User: The target is a Fis family transcriptional regulator from Burkholderiaceae, possibly just one domain of it, and the binder is an 81-residue minibinder.

Target sequence: MALRARDIAQPVKSRLSDAVIIDLSLRNHLSLSALRSEHGCAFHLGIIVRTMFASFYLFDAGFGDGNLSIYIDTDRSLGELAMSRSLASSYSLGPHAFETTARLLELYDSQLRTAPFDELIAAHQRAERNFHASAERRLSIPALVQRSRRR

Starting binder: MSEKEEEEEVLEEIMEEVDERITEIFPDVTDPERRRIRDFVREVLEVFFEEHSFPALREYEHAVVRYLIQYAIFKLAEARR

Predicted structure:
């Protein structure tokens, strides 16, 4: 039955098309640029936060050459920005927060190019479920990082 | 043509397409609202070009326009709230 094992063709896991990858990447980098400008708002922050979680789930599944500190640093920077929203009318990232977030987006861009399609879908679905979860069920980046370190 | 002149040309094309599309979606958009949309779209793209070299932006213009329309819709709804 050696030919049958060989005859059971396993499709090479597909990758996202270049067009979809570029659309997602542009969306993220344009949102980051907006957060640096005078016109940053919750629309942009929401895009970046969702990307951060999707990137983390891909990293936790073994995709991308990242480390836990990139998520810790980005979460801290975005959290500080979100806290200022309660007292201010606009969002603006400082240079350090911008650089840190840009490094995360570069990691995510790499993950889009290397991870299989089904892993990308799963990671994004998890990010969306977490984003829409009740406060008591929503996982924070610190909680996710702590779980990852135990492995 | 220099990279900067090419970027400005692409910028103007994107801004005009967003303006046309927003006017189609919201026939009641006012001139002040239209000017505000143009202003923040231009600022976002200018910041983007300061931090990124994107020589292929013409090839992906449709994706950028699609994003900017969603952004403009959000900003318009926020301003009218």
């Amino acid at each position: 039955m050696a030919l049958r094992a060989r005859d059971i063709a396993q499709p090479v896991k597909s990758r996202l098309s270049d067009a979809v990858i570029i659309d997602l990447s542009l969306r993220n980098h344009l949102s980051l640029s907006a957060l640096r400008s005078e016109h940053g708002c919750a629309f942009h922050l929401g895009i970046i936060v969702r990307t951060m979680f999707a990137s983390f789930y891909l990293f936790d599944a073994g995709f991308g050459d990242g480390n836990l500190s990139i998520y810790i640093d980005t979460d801290r920077s975005l959290g500080e920005l979100a806290m200022s929203r309660s007292l201010a009318s606009s969002y603006s990232l400082g240079p350090h927060a911008f650089e840190t977030t840009a490094r995360l987006l570069e990691l995510y861009d790499s993950q889009l190019r290397t991870a299989p399609f089904d892993e990308l879908i799963a990671a994004h679905q998890r990010a969306e479920r977490n984003f829409h979860a009740s406060a008591e069920r929503r996982l924070s980046i610190p909680a996710l990082v702590q779980r990852s370190r135990r492995r | 043509m220099s990279e900067k002149e090419e970027e400005e040309e692409v910028l103007e094309e994107i801004m005009e397409e967003v303006d046309e599309r927003i006017t189609e979606i919201f026939p009641d958009v006012t001139d002040p609202e239209r000017r505000r949309i143009r202003d923040f779209v231009r600022e976002v793209l200018e910041v983007f070009f300061e931090e990124h070299s994107f020589p292929a932006l013409r090839e992906y213009e449709h994706a950028v326009v699609r994003y900017l329309i969603q952004y403009a819709i959000f900003k318009l709804a926020e301003a009218r709230r």

Where is the site?

Reply: The binder's second and third helices face a mostly helical target surface running from Ile22 to Ile47, including a loop around His39, with Phe98 nearby. Every structure and every statement about binding here comes from computational prediction, not measurement. Each trial is compared with the reference, the best design so far.

User: The first trial is A63L/Y67F. Binder Ala63 touches target Asp23, while Tyr67 lies against target Arg27, Leu30 and Phe43 and hydrogen-bonds to Ser31. What happens?

Reply: The pair is predicted to strengthen binding and becomes the reference. Leu63 additionally reaches target Leu26, and Phe67 loses the hydrogen bonding but gains target Ile47. Extra nonpolar contact probably helps, though neither edit can be credited alone.

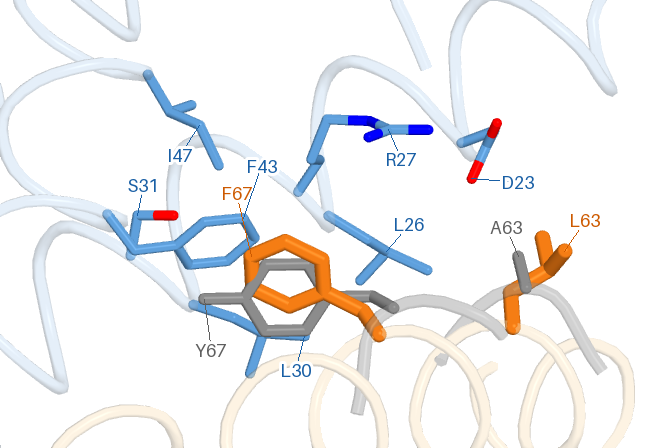
A63L/Y67F beside target Asp23, Leu26, Leu30, Ser31 and Ile47, with old side chains gray, new ones orange and target residues blue. Throughout, dashed lines are the polar contacts of just the one model drawn; the discussion ignores those that don't recur across predictions.

User: What about F48P? Phe48, in the binder's second helix, rests on target Leu26, His29 and Leu30.

Reply: Predicted binding is greatly reduced, and the binder cannot be placed reliably. Proline removes the aromatic ring and may also distort the helix.

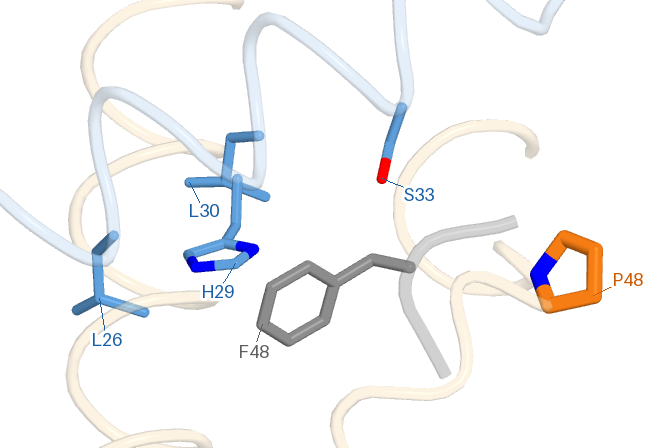
F48P laid onto the earlier pose, near target Leu26, His29 and Leu30.

User: And V44A? Binder Val44 sits against target Ser33 and Ala34.

Reply: This is predicted to be very damaging, leaving the docking uncertain. Against such small target residues, valine's branches probably fill space that alanine leaves empty.

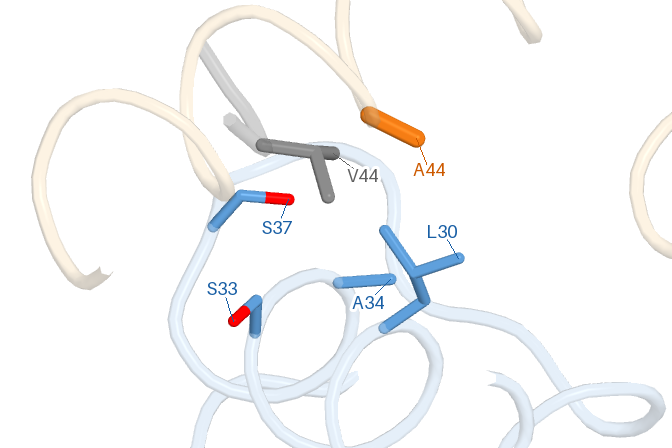
V44A near target Ser33 and Ala34.

User: Next is F40E/Y71D. Binder Phe40 touches target His39. Tyr71 hydrogen-bonds to that histidine's backbone and contacts target Cys41, Phe43 and His44.

Reply: Together they are predicted to weaken binding severely, with no dependable binding geometry. Burying carboxylates where rings used to sit may be costly, but either edit could be responsible.

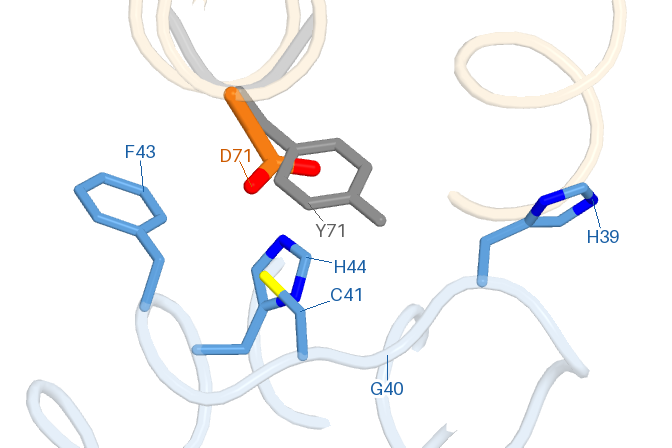
Y71D laid onto the earlier pose, near target His39, Cys41, Phe43 and His44.

User: How does R66N/F67M fare? Binder Arg66 forms a salt bridge with target Asp23, close to the like-charged Arg27. Phe67 contacts target Arg27, Leu30, Phe43 and Ile47.

Reply: Predicted binding is reduced, and the placement is doubtful. Asparagine cannot form a salt bridge and methionine lacks a flat ring, so either loss could matter.

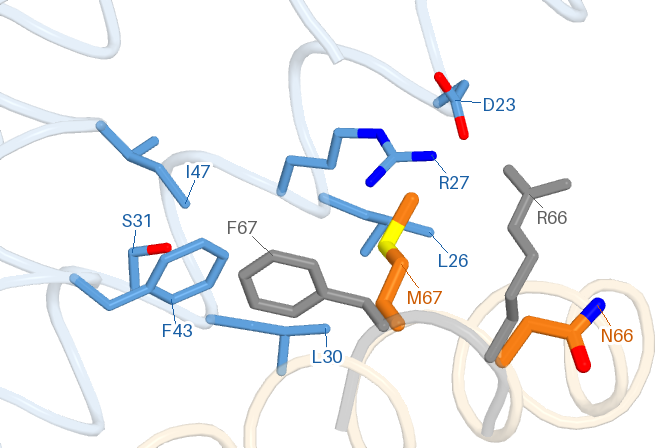
R66N/F67M near target Asp23, Arg27, Leu30 and Phe43.

User: Consider L45I/V47A. Binder Leu45 only grazes target Leu30, and Val47 meets target Ser33 and Arg36.

Reply: The combination is predicted to weaken binding. Ile45 still grazes Leu30, while Ala47 keeps only Ser33. Binder Glu50 and Glu51 gain salt bridges to target Arg36, apparently without making up for the lost packing, though the isoleucine may also contribute.

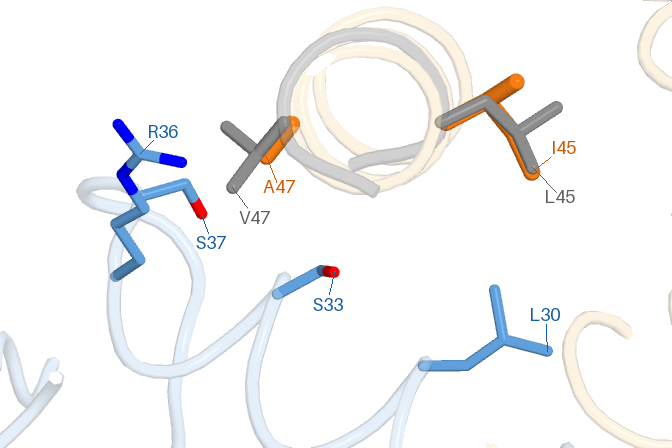
L45I/V47A near target Leu30, Ser33 and Arg36.

User: What does E43A do? Binder Glu43 leans on target His39 and hydrogen-bonds to it.

Reply: It is predicted to be advantageous and joins the reference. Ala43 just brushes target Ser37 and His39, and binder Tyr71 gains contact with target Ala34. Removing a negative charge near target Glu38 may outweigh the lost hydrogen bond.

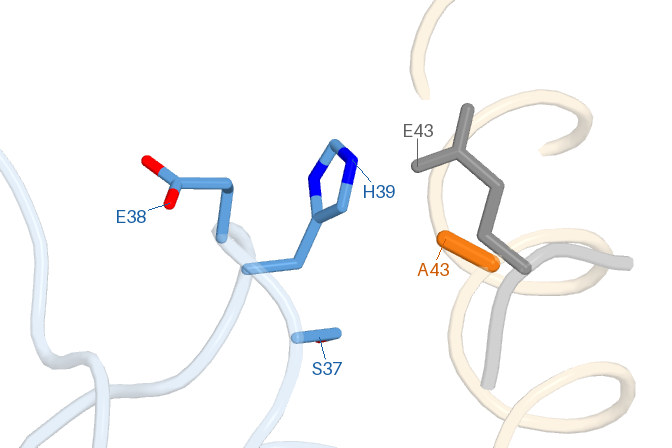
E43A near target Ser37, Glu38 and His39.

User: Then comes V44A/Y71R. Binder Val44 contacts target Ser33 and Ala34. Tyr71 touches target Ala34 and His44 and bonds to the His39 backbone.

Reply: Predicted binding is sharply reduced, and no trustworthy arrangement emerges. V44A alone already has a similarly large effect, so this says little about arginine at position 71.

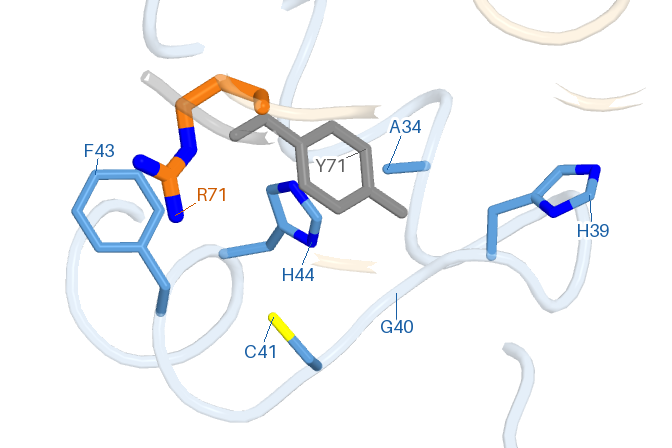
Y71R near target Ala34, His39 and His44.

User: And R66K, at the binder arginine that pairs with target Asp23?

Reply: Predicted binding is essentially unchanged, so the reference keeps Arg66. Lysine preserves the salt bridge, although it lies near target Arg27 and binder Tyr71 loses its Ala34 contact. Either positive side chain seems to serve.

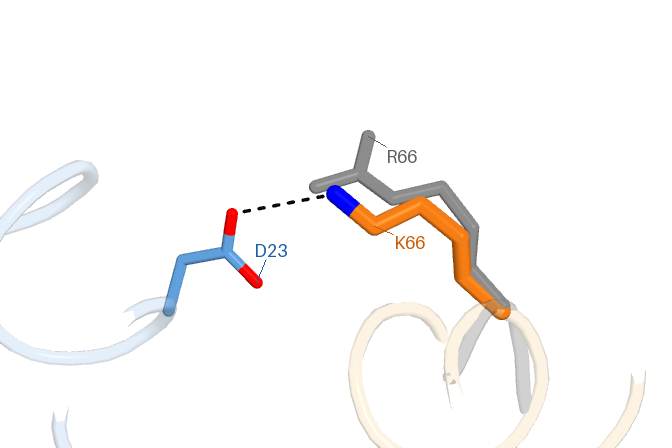
R66K beside target Asp23.

User: What of F48E/E51Q? Binder Phe48 covers target Leu26, His29 and Leu30, and Glu51 touches target Phe98.

Reply: These edits are predicted to be highly damaging, and the complex is not reliably modelled. A carboxylate probably suits the leucine patch poorly, but the effect of Gln51 cannot be separated.

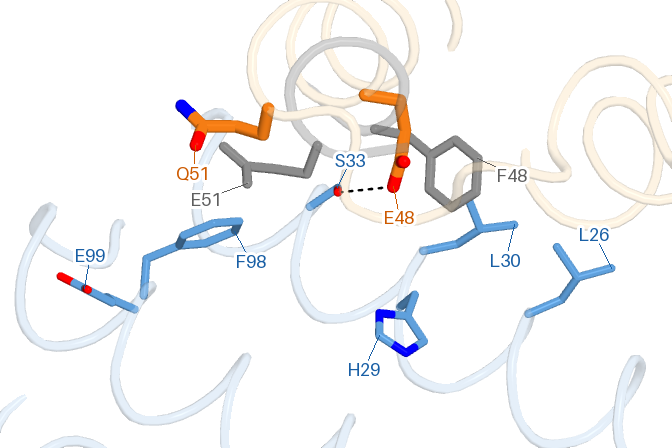
F48E/E51Q near target Leu26, His29, Leu30 and Phe98.

User: F48M/K75R changes the same phenylalanine, along with binder Lys75, which lightly touches target His39 and Cys41. What is the result?

Reply: The pair is predicted to weaken binding greatly, leaving the binder's position unclear. Flexible methionine may be a poor substitute for a rigid ring despite being nonpolar, although Arg75 could share the blame.

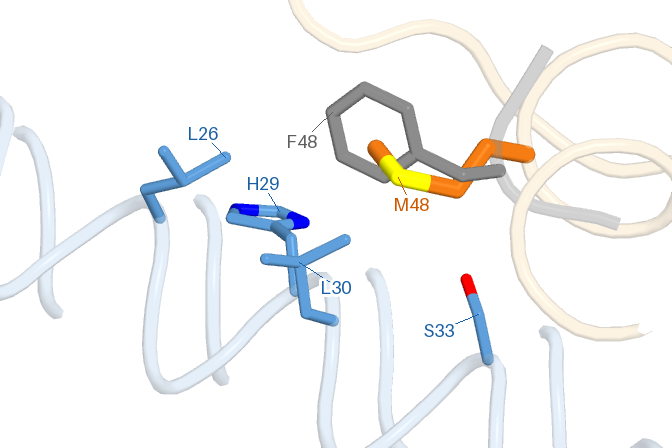
F48M near target Leu26, His29 and Leu30.

User: How about V47Y, where the binder's valine meets target Ser33 and Arg36?

Reply: Predicted binding is much reduced, without a credible docked structure. Tyrosine is probably too bulky. Together with the earlier trial containing Ala47, this suggests a space suited to valine's size.

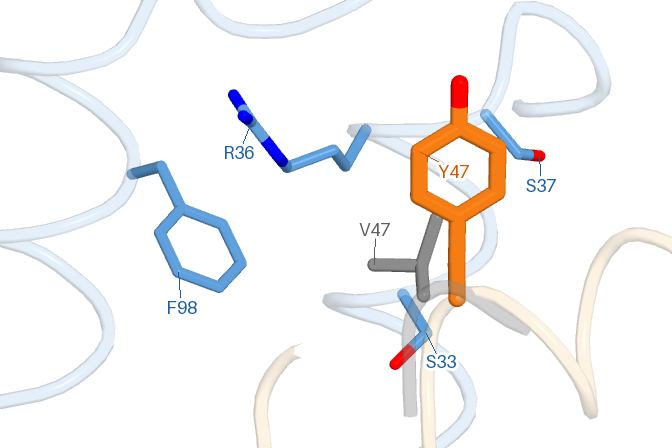
V47Y near target Ser33, Arg36, Ser37 and Phe98.

User: And F48V, at the binder ring facing target Leu26, His29 and Leu30?

Reply: On its own it is predicted to be severely damaging, and the fit is uncertain. Valine is likely too short to span the patch. All the replacements tried here lack an aromatic ring, which may be their shared problem.

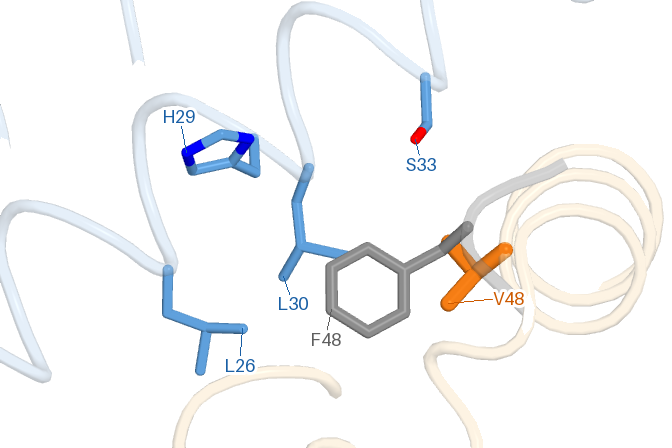
F48V near target Leu26, His29 and Leu30.

User: Next is F40S. Binder Phe40 lies against target His39.

Reply: Predicted binding is greatly improved, making this the reference. Ser40 keeps the contact and adds a hydrogen bond to His39. Binder Ala43 settles against that histidine and Leu57 reaches target Leu26, while Tyr71 loses target Ala34. A small polar residue may let the helix seat better against the loop.

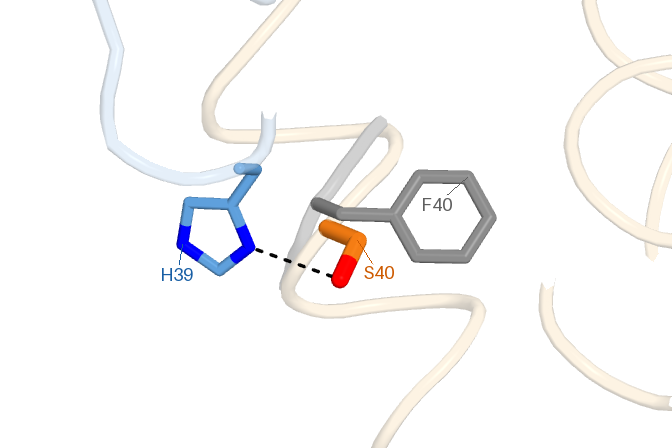
F40S beside target His39.

User: What about Y71Q/F74Y? Binder Tyr71 bonds to the target's His39 backbone and touches its Cys41, Phe43 and His44. Phe74 contacts target Cys41 and Phe43.

Reply: The pair is predicted to strengthen binding and is carried forward. Gln71 stays against Phe43 and His44, hydrogen-bonding to the latter, and Tyr74 adds target Ala42. Binder Lys75 now bonds to the His39 backbone, Gln70 meets target Phe43, and Phe67 trades target Ile47 for Ser31. Ser40 loses its hydrogen bond, so its size may matter more than that bond. The gain plausibly reflects a better fit around the loop, with neither edit isolated.

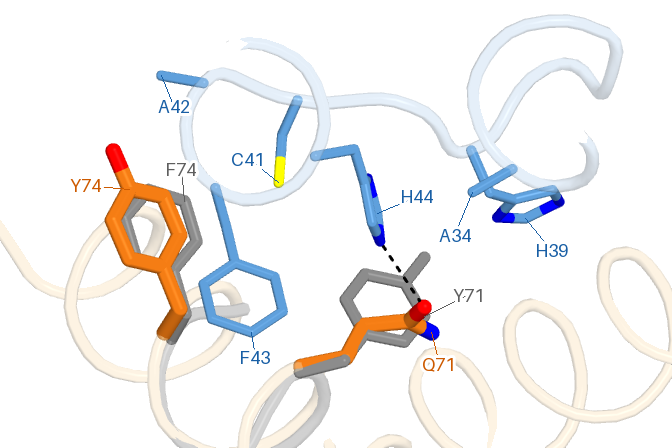
Y71Q/F74Y near target His39, Cys41, Ala42, Phe43 and His44.

User: And S40R/Q71E? Binder Ser40 touches target His39, and Gln71 contacts target Phe43 and hydrogen-bonds to His44.

Reply: This is predicted to be strongly damaging. Arg40 still touches His39, but Glu71 leaves Phe43 and His44 for target Cys41. Some contacts appear elsewhere, yet binder Glu51 loses its salt bridge to target Arg36, and Ala43 and Leu63 lose contacts too. Bulk at position 40, charge at 71, or both may shift the binder.

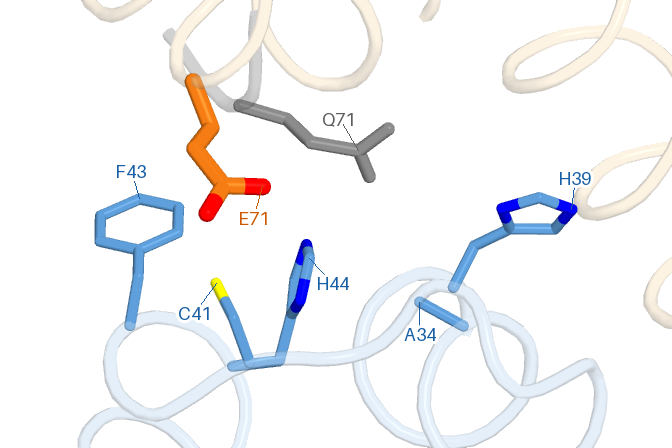
Q71E near target His39, Cys41, Phe43 and His44.

User: Which design is best overall?

Reply: It is the one carrying F40S/E43A/A63L/Y67F/Y71Q/F74Y. Its predicted binding is greatly improved over the start, and its interface is modelled with confidence.

Final binder: MSEKEEEEEVLEEIMEEVDERITEIFPDVTDPERRRIRDSVRAVLEVFFEEHSFPALREYEHLVVRFLIQQAIYKLAEARR

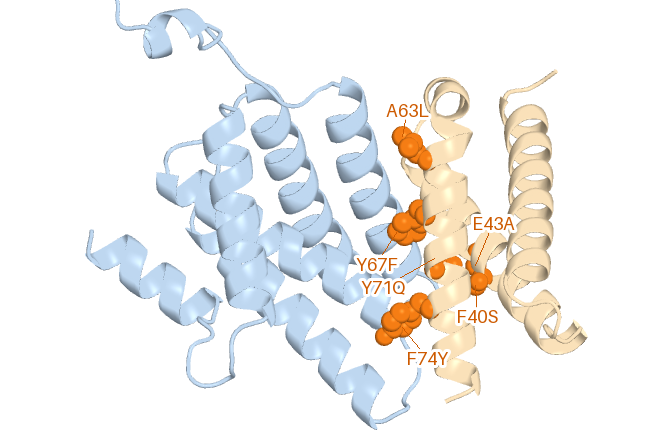
The final complex, with the target pale blue, the binder pale orange and side chains that differ from the start as orange spheres.

User: So what does this target want from a binder?

Reply: The predictions favor a nonpolar core, with binder Phe48 over target Leu26, His29 and Leu30, and compact valines at 44 and 47 against the target stretch from Ser33 to Ser37. Leu63 and Phe67, favored as a pair, join Val64 in covering the target's leucines.

Beside target His39, they favor small, uncharged residues at binder positions 40 and 43. Gln71 with Tyr74 suits the target surface from Cys41 to His44. At the edges, binder position 66 takes arginine or lysine opposite target Asp23, and Glu51 pairs with target Arg36.

The predictions argue against removing the ring at 48, shrinking 44 or putting a bulky ring at 47. Shrinking 47 and placing charges at 40 or 71 also look unfavorable, though that evidence comes only from combined edits.